# Nanobody replacements against a Cryobacterium DNA mismatch repair protein

The target is a DNA mismatch repair protein from Cryobacterium, or possibly one domain of it.

Target sequence: MTTLIAPIARIRGREFIPVRERLWRVVDPLGAVIGYLECHAGIDGERYSARRIVFAMRTRDLGVFCRIEDAIDCFR

Starting nanobody (VHH): EVQLVESGGGLVQAGGSLRLSCVASGITSNLTFMAWYRQPPGNERDWVATILGSLTDYADSVKGRFTVSRDNAKNTLYLQMNSLEPEDTATYYCWDGIRGIWGQGTLVTVSS

In silico complex, binder last:
């Protein structure tokens, strides 16, 4: 089945809206897009990165982590 | 090729319990980011529960009654549904948040 509706998953008051495979837009409780969560496949296993929006078109890297929880914690 | 197959749906009386399973095939890594959604008859697909690493969260309407869990050794996601009400009647879908894929769904009907 092709995706007909963009699914939203909510964790710790943040919504994760899929942009594409392995990439999610992170939205705060007020509806503002605050950053991106990405899963990277590699030879050593999966890594997770978090980037925060600082301006409409610019982001800042918050880190790359082995555990998805640690990447999510960057958006607290 | 990755596939998700839900099972465990059926007809159950209000107040009853049911456990849904979602078996992932073709995946060689853990089921890190998974969720359950449901589509009531004539309505849109609604979020139910998410498991993300060790973190879980639930829609307010199911909190306290539903529990999401996973067994990575079996590549299986579970949804334990207790204290079922007629409003829980829906087709339940599992979703892999990493790969963006859906299962085909399993129908749950809760009778009064």
């Amino acid at each position: 089945m092709t995706t007909l509706i963009a699914p939203i998953a909510r964790i710790r008051g943040r919504e994760f809206i899929p942009v594409r495979e392995r990439l999610w837009r992170v939205v705060d409780p007020l509806g503002a897009v605050i950053g991106y969560l990405e899963c990277h496949a590699g030879i050593d296993g999966e890594r997770y990165s978090a980037r925060r929006i600082v301006f409409a078109m610019r982001t800042r890297d918050l880190g790359v982590f082995c555990r998805i929880e640690d990447a999510i914690d960057c958006f607290r | 090729e990755v596939q998700l197959v839900e099972s465990g749906g059926g007809l159950v009386q209000a107040g009853g319990s049911l456990r849904l399973s979602c078996v992932a095939s073709g995946i060689t890594s853990n089921l890190t980011f998974m969720a359950w959604y449901r589509q009531p008859p004539g309505n849109e697909r609604d979020w139910v529960a998410t498991i993300l690493g060790s973190l879980t969260d639930y829609a307010d309407s199911v909190k306290g009654r539903f529990t999401v869990s996973r067994d990575n050794a079996k590549n299986t996601l579970y949804l334990q549904m207790n204290s079922l009400e007629p409003e829980d009647t829906a087709t339940y879908y599992c979703w892999d948040g990493i790969r963006g894929i859906w299962g085909q769904g399993t129908l749950v009907t809760v009778s009064s």

Both chains are numbered sequentially, with no antibody numbering scheme. The site takes in a target stretch from A6 to G13, loop residue R22, strand residues W24, C39, E46 and Y48, and a helix bearing I68, E69 and I72. Much of it is nonpolar, with charged residues interspersed.

The structures and effects below come from a structural model and are plausible predictions that no experiment has checked. Each step is compared with the reference, the best design up to that point, beginning with the starting nanobody.

## Step 1: T32L/L55E

With T32L/L55E, predicted affinity falls. In the reference, binder T32 in CDR1 rests against target Y48 and I68, while L55 in CDR2 lies against target I11, R12 and E69. The variant cannot be placed reliably, so its contacts are unknown. A glutamate beside nonpolar I11 and acidic E69 is a plausible liability, though the larger leucine at 32 may also matter.

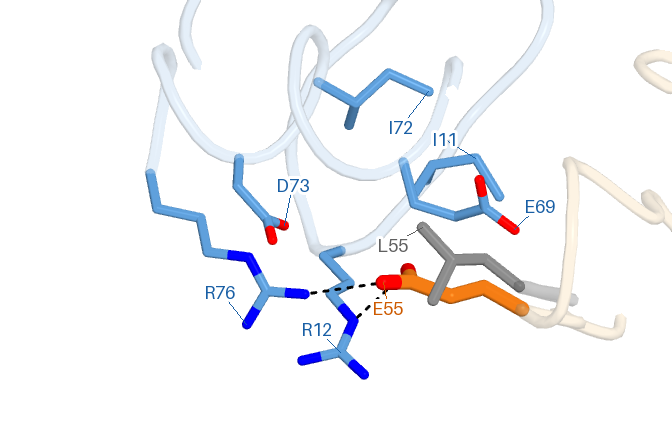
L55E near target I11, R12, E69 and I72, with the old side chain in gray, the new one in orange and target residues in blue. Throughout, dashed lines are the polar contacts of just the one model drawn; some don't hold up in repeat predictions, and the text doesn't count them.

## Step 2: S29M/G53R/G100P

S29M/G53R/G100P ranks lower than the starting design. Binder R53 makes a salt bridge with target E69 and leans on I68, both of which the glycine only grazed. P100 in CDR3 reaches target P18, and M29 in CDR1 finds no lasting partner. Meanwhile binder S54 loses its backbone hydrogen bond to E69, and I98 leaves target C39. Removing two flexible glycines may disturb the loops more than the new contacts repay.

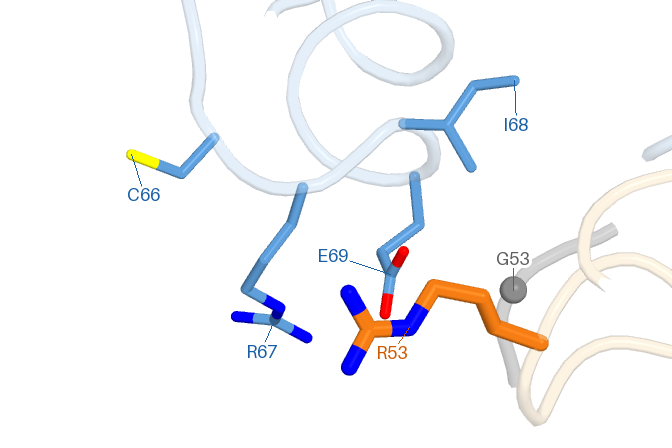
G53R beside target R67, I68 and E69.

## Step 3: S29L/S54R

S29L/S54R leaves computed binding essentially unchanged, and the starting design remains the reference. Binder R54 keeps the backbone hydrogen bond to target E69 and exchanges serine's side-chain hydrogen bond for a salt bridge. It also comes close to target R67, so attraction and repulsion may cancel. L29 gives up serine's faint touch on target E46.

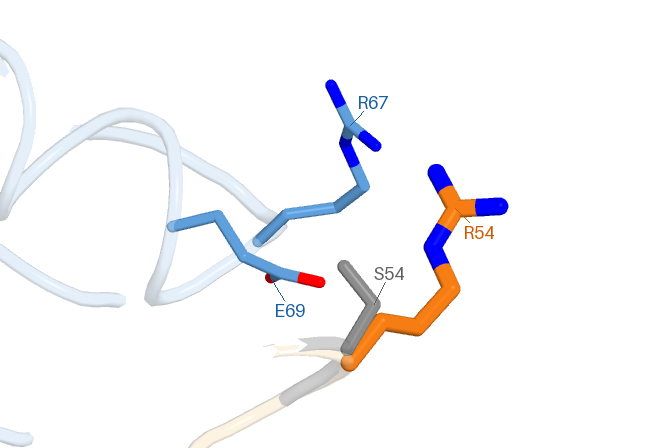
S54R with target R67 and E69.

## Step 4: S54K/L55I/D57Y

This triple CDR2 replacement underperforms in silico. Binder K54 holds target E69 through its backbone only. I55 loses leucine's contact with target I11 and merely brushes R12 and E69, while Y57 sits against I11 as the aspartate did. The loop gives up contacts without adding any, which probably accounts for the drop.

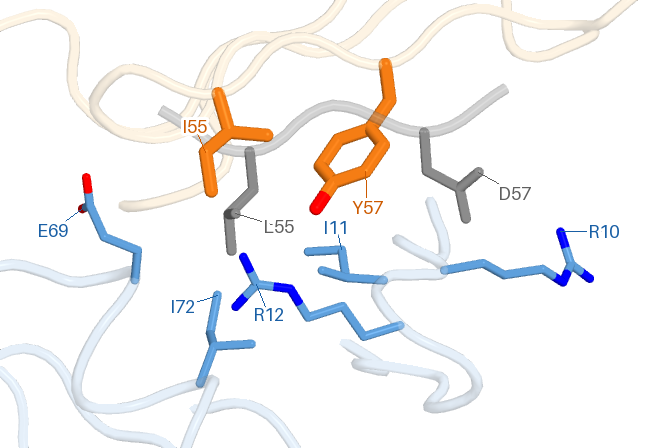
D57Y and L55I near target R10, I11, R12 and E69.

## Step 5: F33L/G53S

Computed binding goes down with F33L/G53S. The ring of binder F33 in CDR1 covers target A9 and W24, whereas the smaller leucine hardly reaches W24 and leaves A9. S53 gains a hydrogen bond to target E69, but binder S54 loses both of its own, and L55 comes away from target I11. The new bond appears to be a poor trade for these losses.

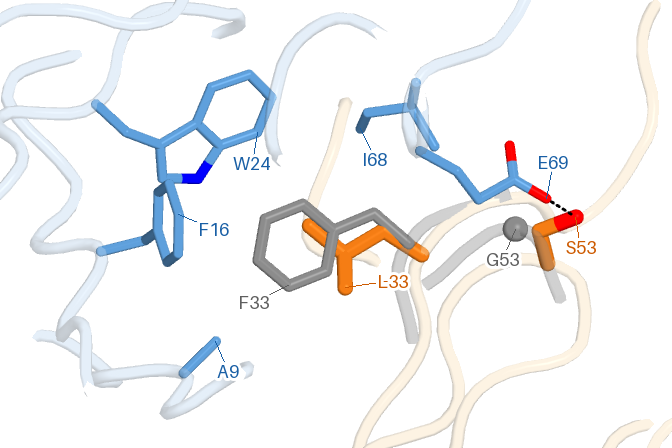
F33L and G53S with target A9, W24, I68 and E69.

## Step 6: W95R/G97Y

Predicted affinity rises with W95R/G97Y, and this CDR3 variant becomes the reference. Binder R95 keeps tryptophan's contact with target P7 but not with P18. Y97 lays a side chain against target A9, while the backbone hydrogen bonds from binder 97 to target W24 and from binder I98 to target R22 disappear.

CDR2 also gains hydrogen bonds: binder T50 to the backbone of target R10, D57 to the backbone of R12, and the T56 backbone to R12. The nanobody seems to settle more closely along this stretch, though the two replacements' shares cannot be separated here.

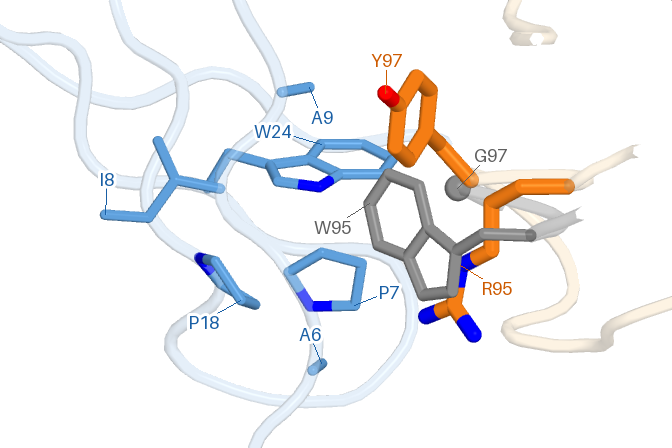
W95R and G97Y near target P7, A9, P18 and W24.

## Step 7: L52R/S54F

L52R/S54F ranks far lower than the new reference. Binder L52 sits in a nonpolar patch formed by target I11, F16, I68 and I72, and the S54 backbone bonds to E69. No dependable binding mode emerges for the variant. Burying a charge in that patch would be costly, although an effect of F54 cannot be excluded.

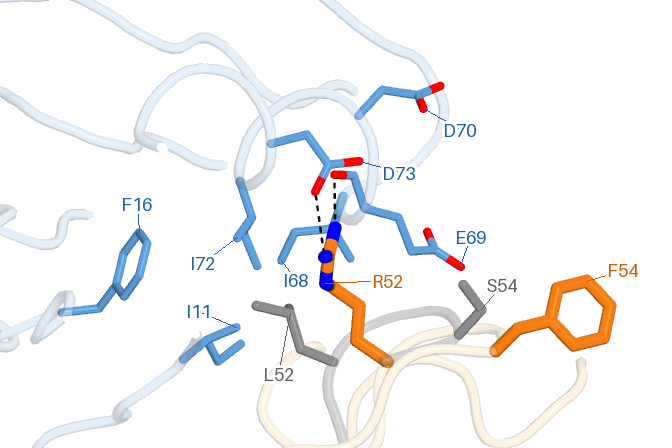
L52R and S54F near target I11, F16, I68, E69 and I72.

## Step 8: T32F/F33V/L52K

Predicted affinity falls sharply with T32F/F33V/L52K, and the model is again unsure where the nanobody sits. In the reference, binder T32 meets target I68, and F33 spans A9, F16, W24 and I68. The variant adds bulk at 32, removes the ring at 33 and brings another positive charge to the nonpolar patch at 52. Any of these could be responsible.

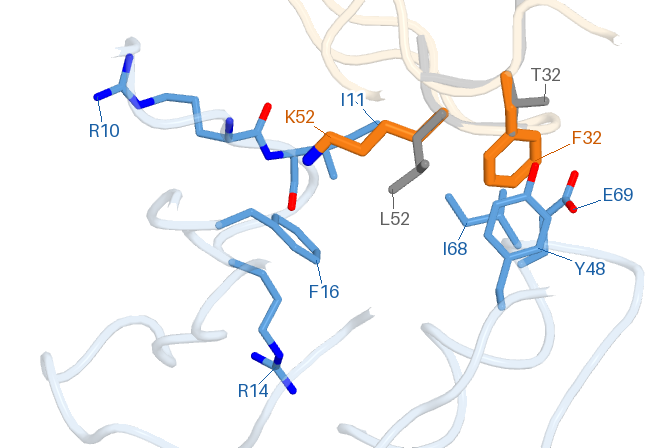
L52K and T32F, laid onto the reference pose, near target I11, F16, Y48 and I68.

## Step 9: L55I/I98L/R99N

L55I/I98L/R99N underperforms the reference in silico. In CDR3, binder L98 keeps target C39 and swaps R22 for W24. N99 removes a positive charge from beside target R22, but also gives up the salt bridge to E46, a likely cost. I55 this time keeps target I11 and adds R12 and E69, so its own contacts do not explain the drop. Binder Y37 gains a hydrogen bond to the target I8 backbone, while T56 loses its bond to R12.

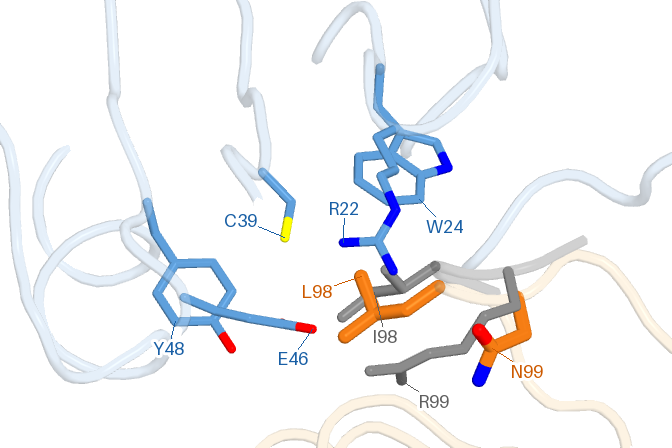
I98L and R99N with target R22, W24, C39 and E46.

## Step 10: Y97G/G100K

Computed binding goes down steeply with Y97G/G100K. Glycine at binder 97 leaves target A9 without the tyrosine, and K100 reaches target P18 and R20 where there was no stable contact. Binder R95 slips off target P7, F33 leaves I68 and T56 loses its bond to R12, despite added CDR2 contact with the helix. This suggests that Y97 supports the arrangement from step 6, but the lysine could do harm of its own.

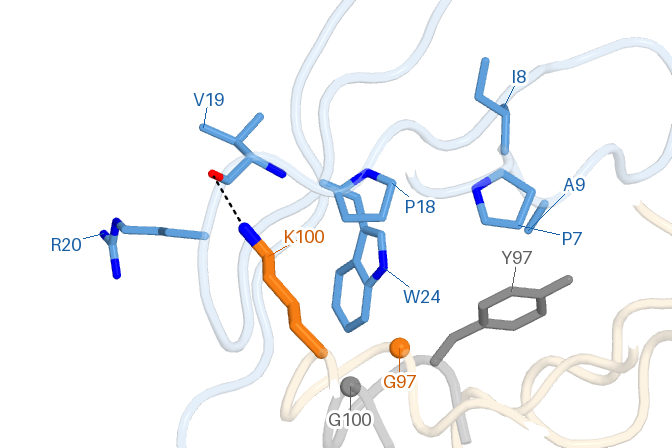
Y97G and G100K near target P7, A9, P18 and R20.

## Step 11: F33R/T56W

F33R/T56W ranks much lower and yields no trustworthy complex. Binder F33 had been surrounded by target A9, F16, W24 and I68, which offer an arginine little compensation for its charge. T56 had bonded to target R12 through its backbone, and what tryptophan does there is unknown.

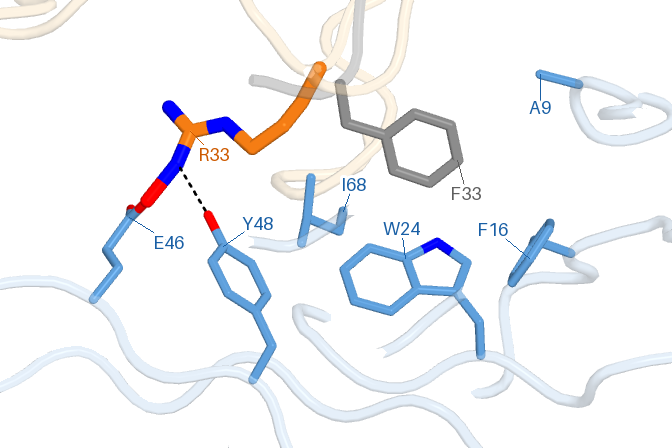
F33R among target A9, F16, W24 and I68.

## Step 12: T50R/G53A

A large fall in predicted affinity follows T50R/G53A, and the variant's position on the target is uncertain. Binder T50 in CDR2 fits against target I11 and hydrogen-bonds to the R10 backbone, while G53 skims I68 and E69. Arginine is probably too long for threonine's place, and even a methyl group at 53 may strain the loop.

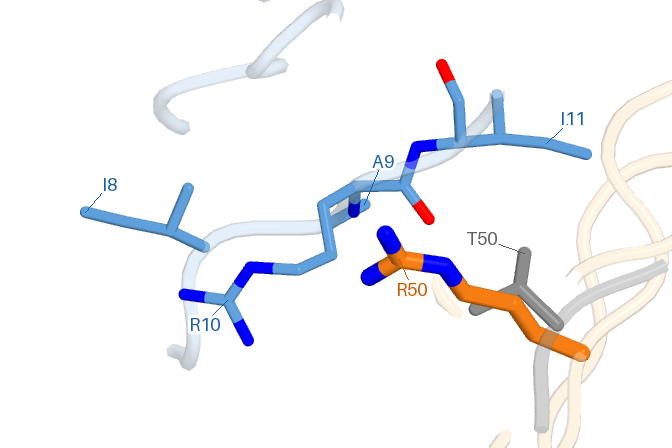
T50R, laid onto the reference pose, beside target I8, A9, R10 and I11.

## Step 13: T50F/I98E

T50F/I98E underperforms badly in silico, also without a reliable placement. Phenylalanine is bulky and lacks the hydroxyl that binder T50 offers the target R10 backbone. Binder I98 had rested against target R22 and C39. A glutamate might pair with R22, but would take away nonpolar surface and could repel target E46.

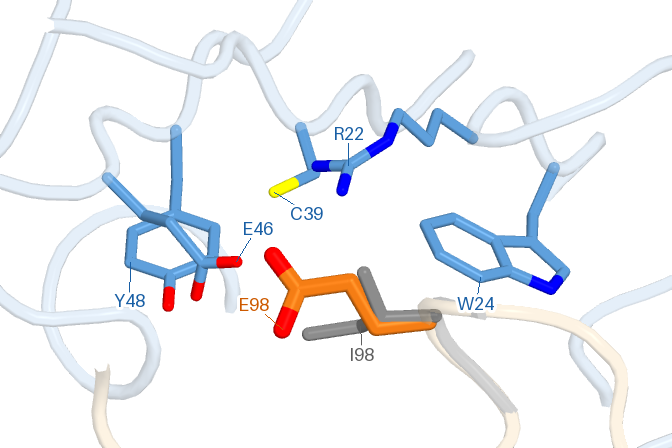
I98E, laid onto the reference pose, near target R22, W24, C39 and E46.

## Step 14: N30S/T32V

Computed binding goes up with N30S/T32V, and both CDR1 replacements join the reference. Binder V32 contacts target Y48 as well as I68, where threonine had been reaching only I68. Valine keeps threonine's shape while exchanging a hydroxyl for a methyl, which plausibly suits these neighbors. S30 lightly touches target E46 and Y48, unlike the asparagine, and may contribute too.

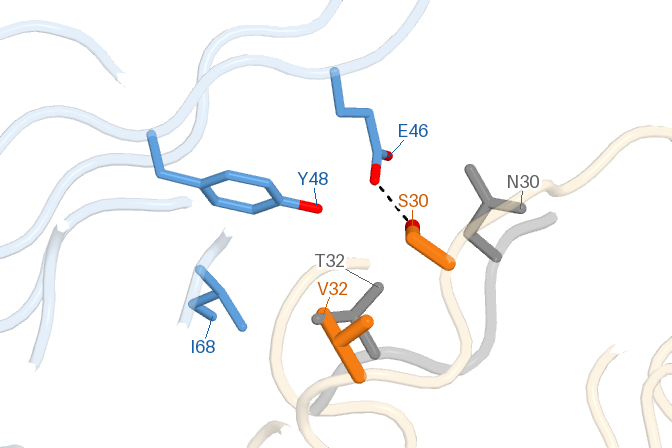
T32V and N30S with target E46, Y48 and I68.

## Step 15: L55F/D57G

L55F/D57G ranks far lower. Binder F55 extends from target I11 to R12, E69 and I72, but G57 loses aspartate's hydrogen bond to the R12 backbone and most of its contact with I11. The bonds from binder T50 to target R10 and from T56 to R12 also go, as does V32's contact with Y48. Broader coverage at 55 seems unable to offset the lost hydrogen bonds.

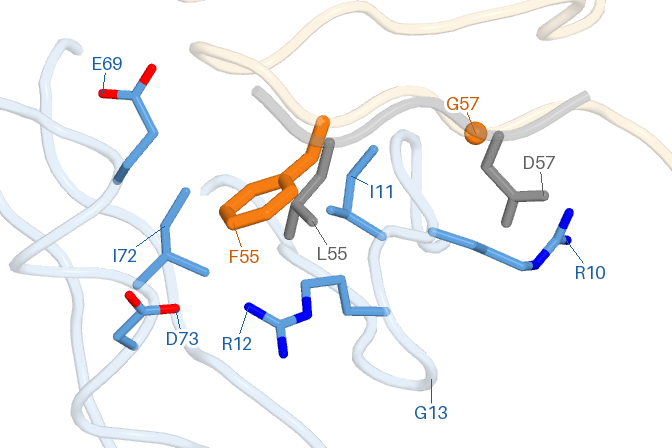
L55F and D57G near target R10, I11, R12, E69 and I72.

## Step 16: I51L/L52A/S54Y

I51L/L52A/S54Y outperforms the reference in silico by a wide margin and takes its place. Binder A52 only skirts the nonpolar patch that leucine occupied, and L51 has no persistent target contact. Y54 makes a backbone hydrogen bond to target E69, which serine had by now only grazed. Binder L55 spreads from target I11 onto R12, E69 and I72, while F33 leaves F16 and T56 loses its bond to R12.

A smaller residue at 52 may let CDR2 reseat against the helix. The contacts alone do not explain so large a gain.

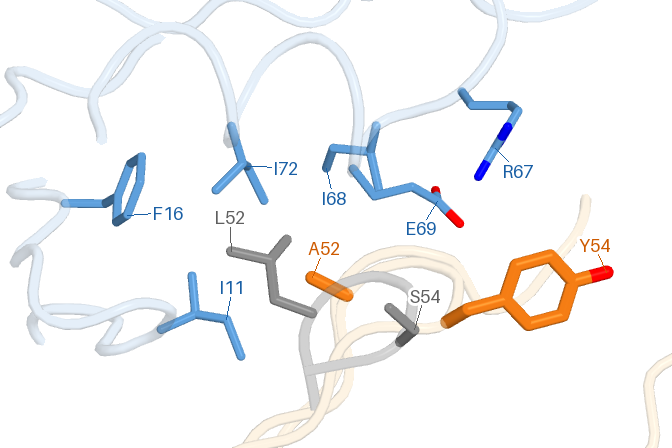
L52A and S54Y near target I11, F16, I68, E69 and I72.

## Step 17: A52L/Y54S/R95W

Predicted affinity falls with A52L/Y54S/R95W, which restores three starting residues and is not carried forward. Binder L52 refills the nonpolar patch, S54 keeps the backbone bond to target E69, and W95 contacts A6 and P7. Several other contacts appear, including the bond from binder T56 to target R12. However, binder Y37 and T50 lose their hydrogen bonds to the target I8 and R10 backbones, and W47 leaves R10. Close seating along this stretch may matter more than filling the patch.

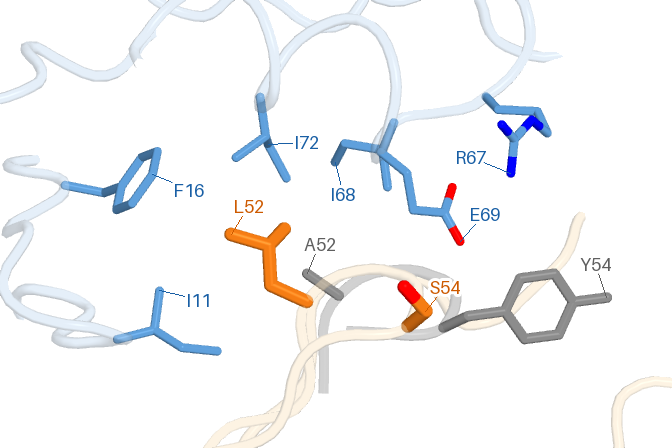
A52L and Y54S near target I11, F16, I68, E69 and I72.

## The final design

The best design is that of step 16, carrying N30S/T32V/I51L/L52A/S54Y/W95R/G97Y. It ranks far higher than the start, and its interface is predicted with confidence.

Final sequence: EVQLVESGGGLVQAGGSLRLSCVASGITSSLVFMAWYRQPPGNERDWVATLAGYLTDYADSVKGRFTVSRDNAKNTLYLQMNSLEPEDTATYYCRDYIRGIWGQGTLVTVSS

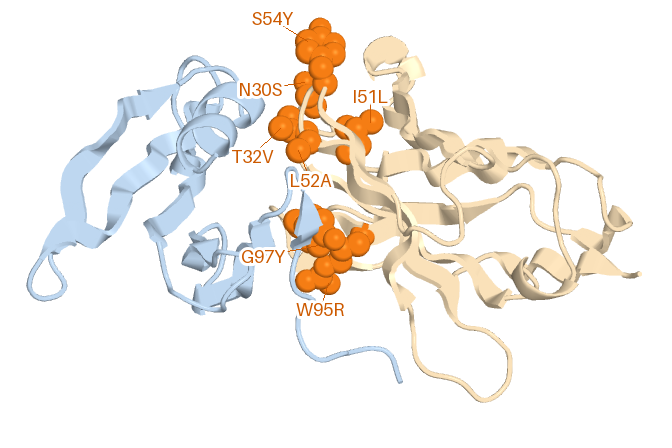
The final complex, with the target in pale blue, the binder in pale orange and side chains that differ from the start as orange spheres.

## What this target wants from a binder

The predictions favor a binder seated closely along target P7 to R12. Framework residues Y37 and W102 join R95 on target P7, and W47 meets R10. Binder Y37 and T50 hydrogen-bond to the target backbone, Y97 covers A9, and D57 lies against I11. Position 50 appears to need a small hydroxyl-bearing side chain, and 97 to benefit from a ring.

Toward target W24, Y48 and I68, the favored pair is a compact valine at binder 32 and phenylalanine at 33. At the helix, the model prefers small A52 together with Y54 and L55, with glycine kept at 53 and the backbone of 54 bonded to target E69. In CDR3, it favors nonpolar I98 against target C39 and R99 paired with E46.

The predictions argue against charges at binder 33, 52, 55 and 98, bulk at 32 and 50, and removing the side chain at 57 or 97. Extra salt bridges to target E69 bring no computed gain in the variants tried. Every step changes several residues at once, so these preferences are inferences from combinations.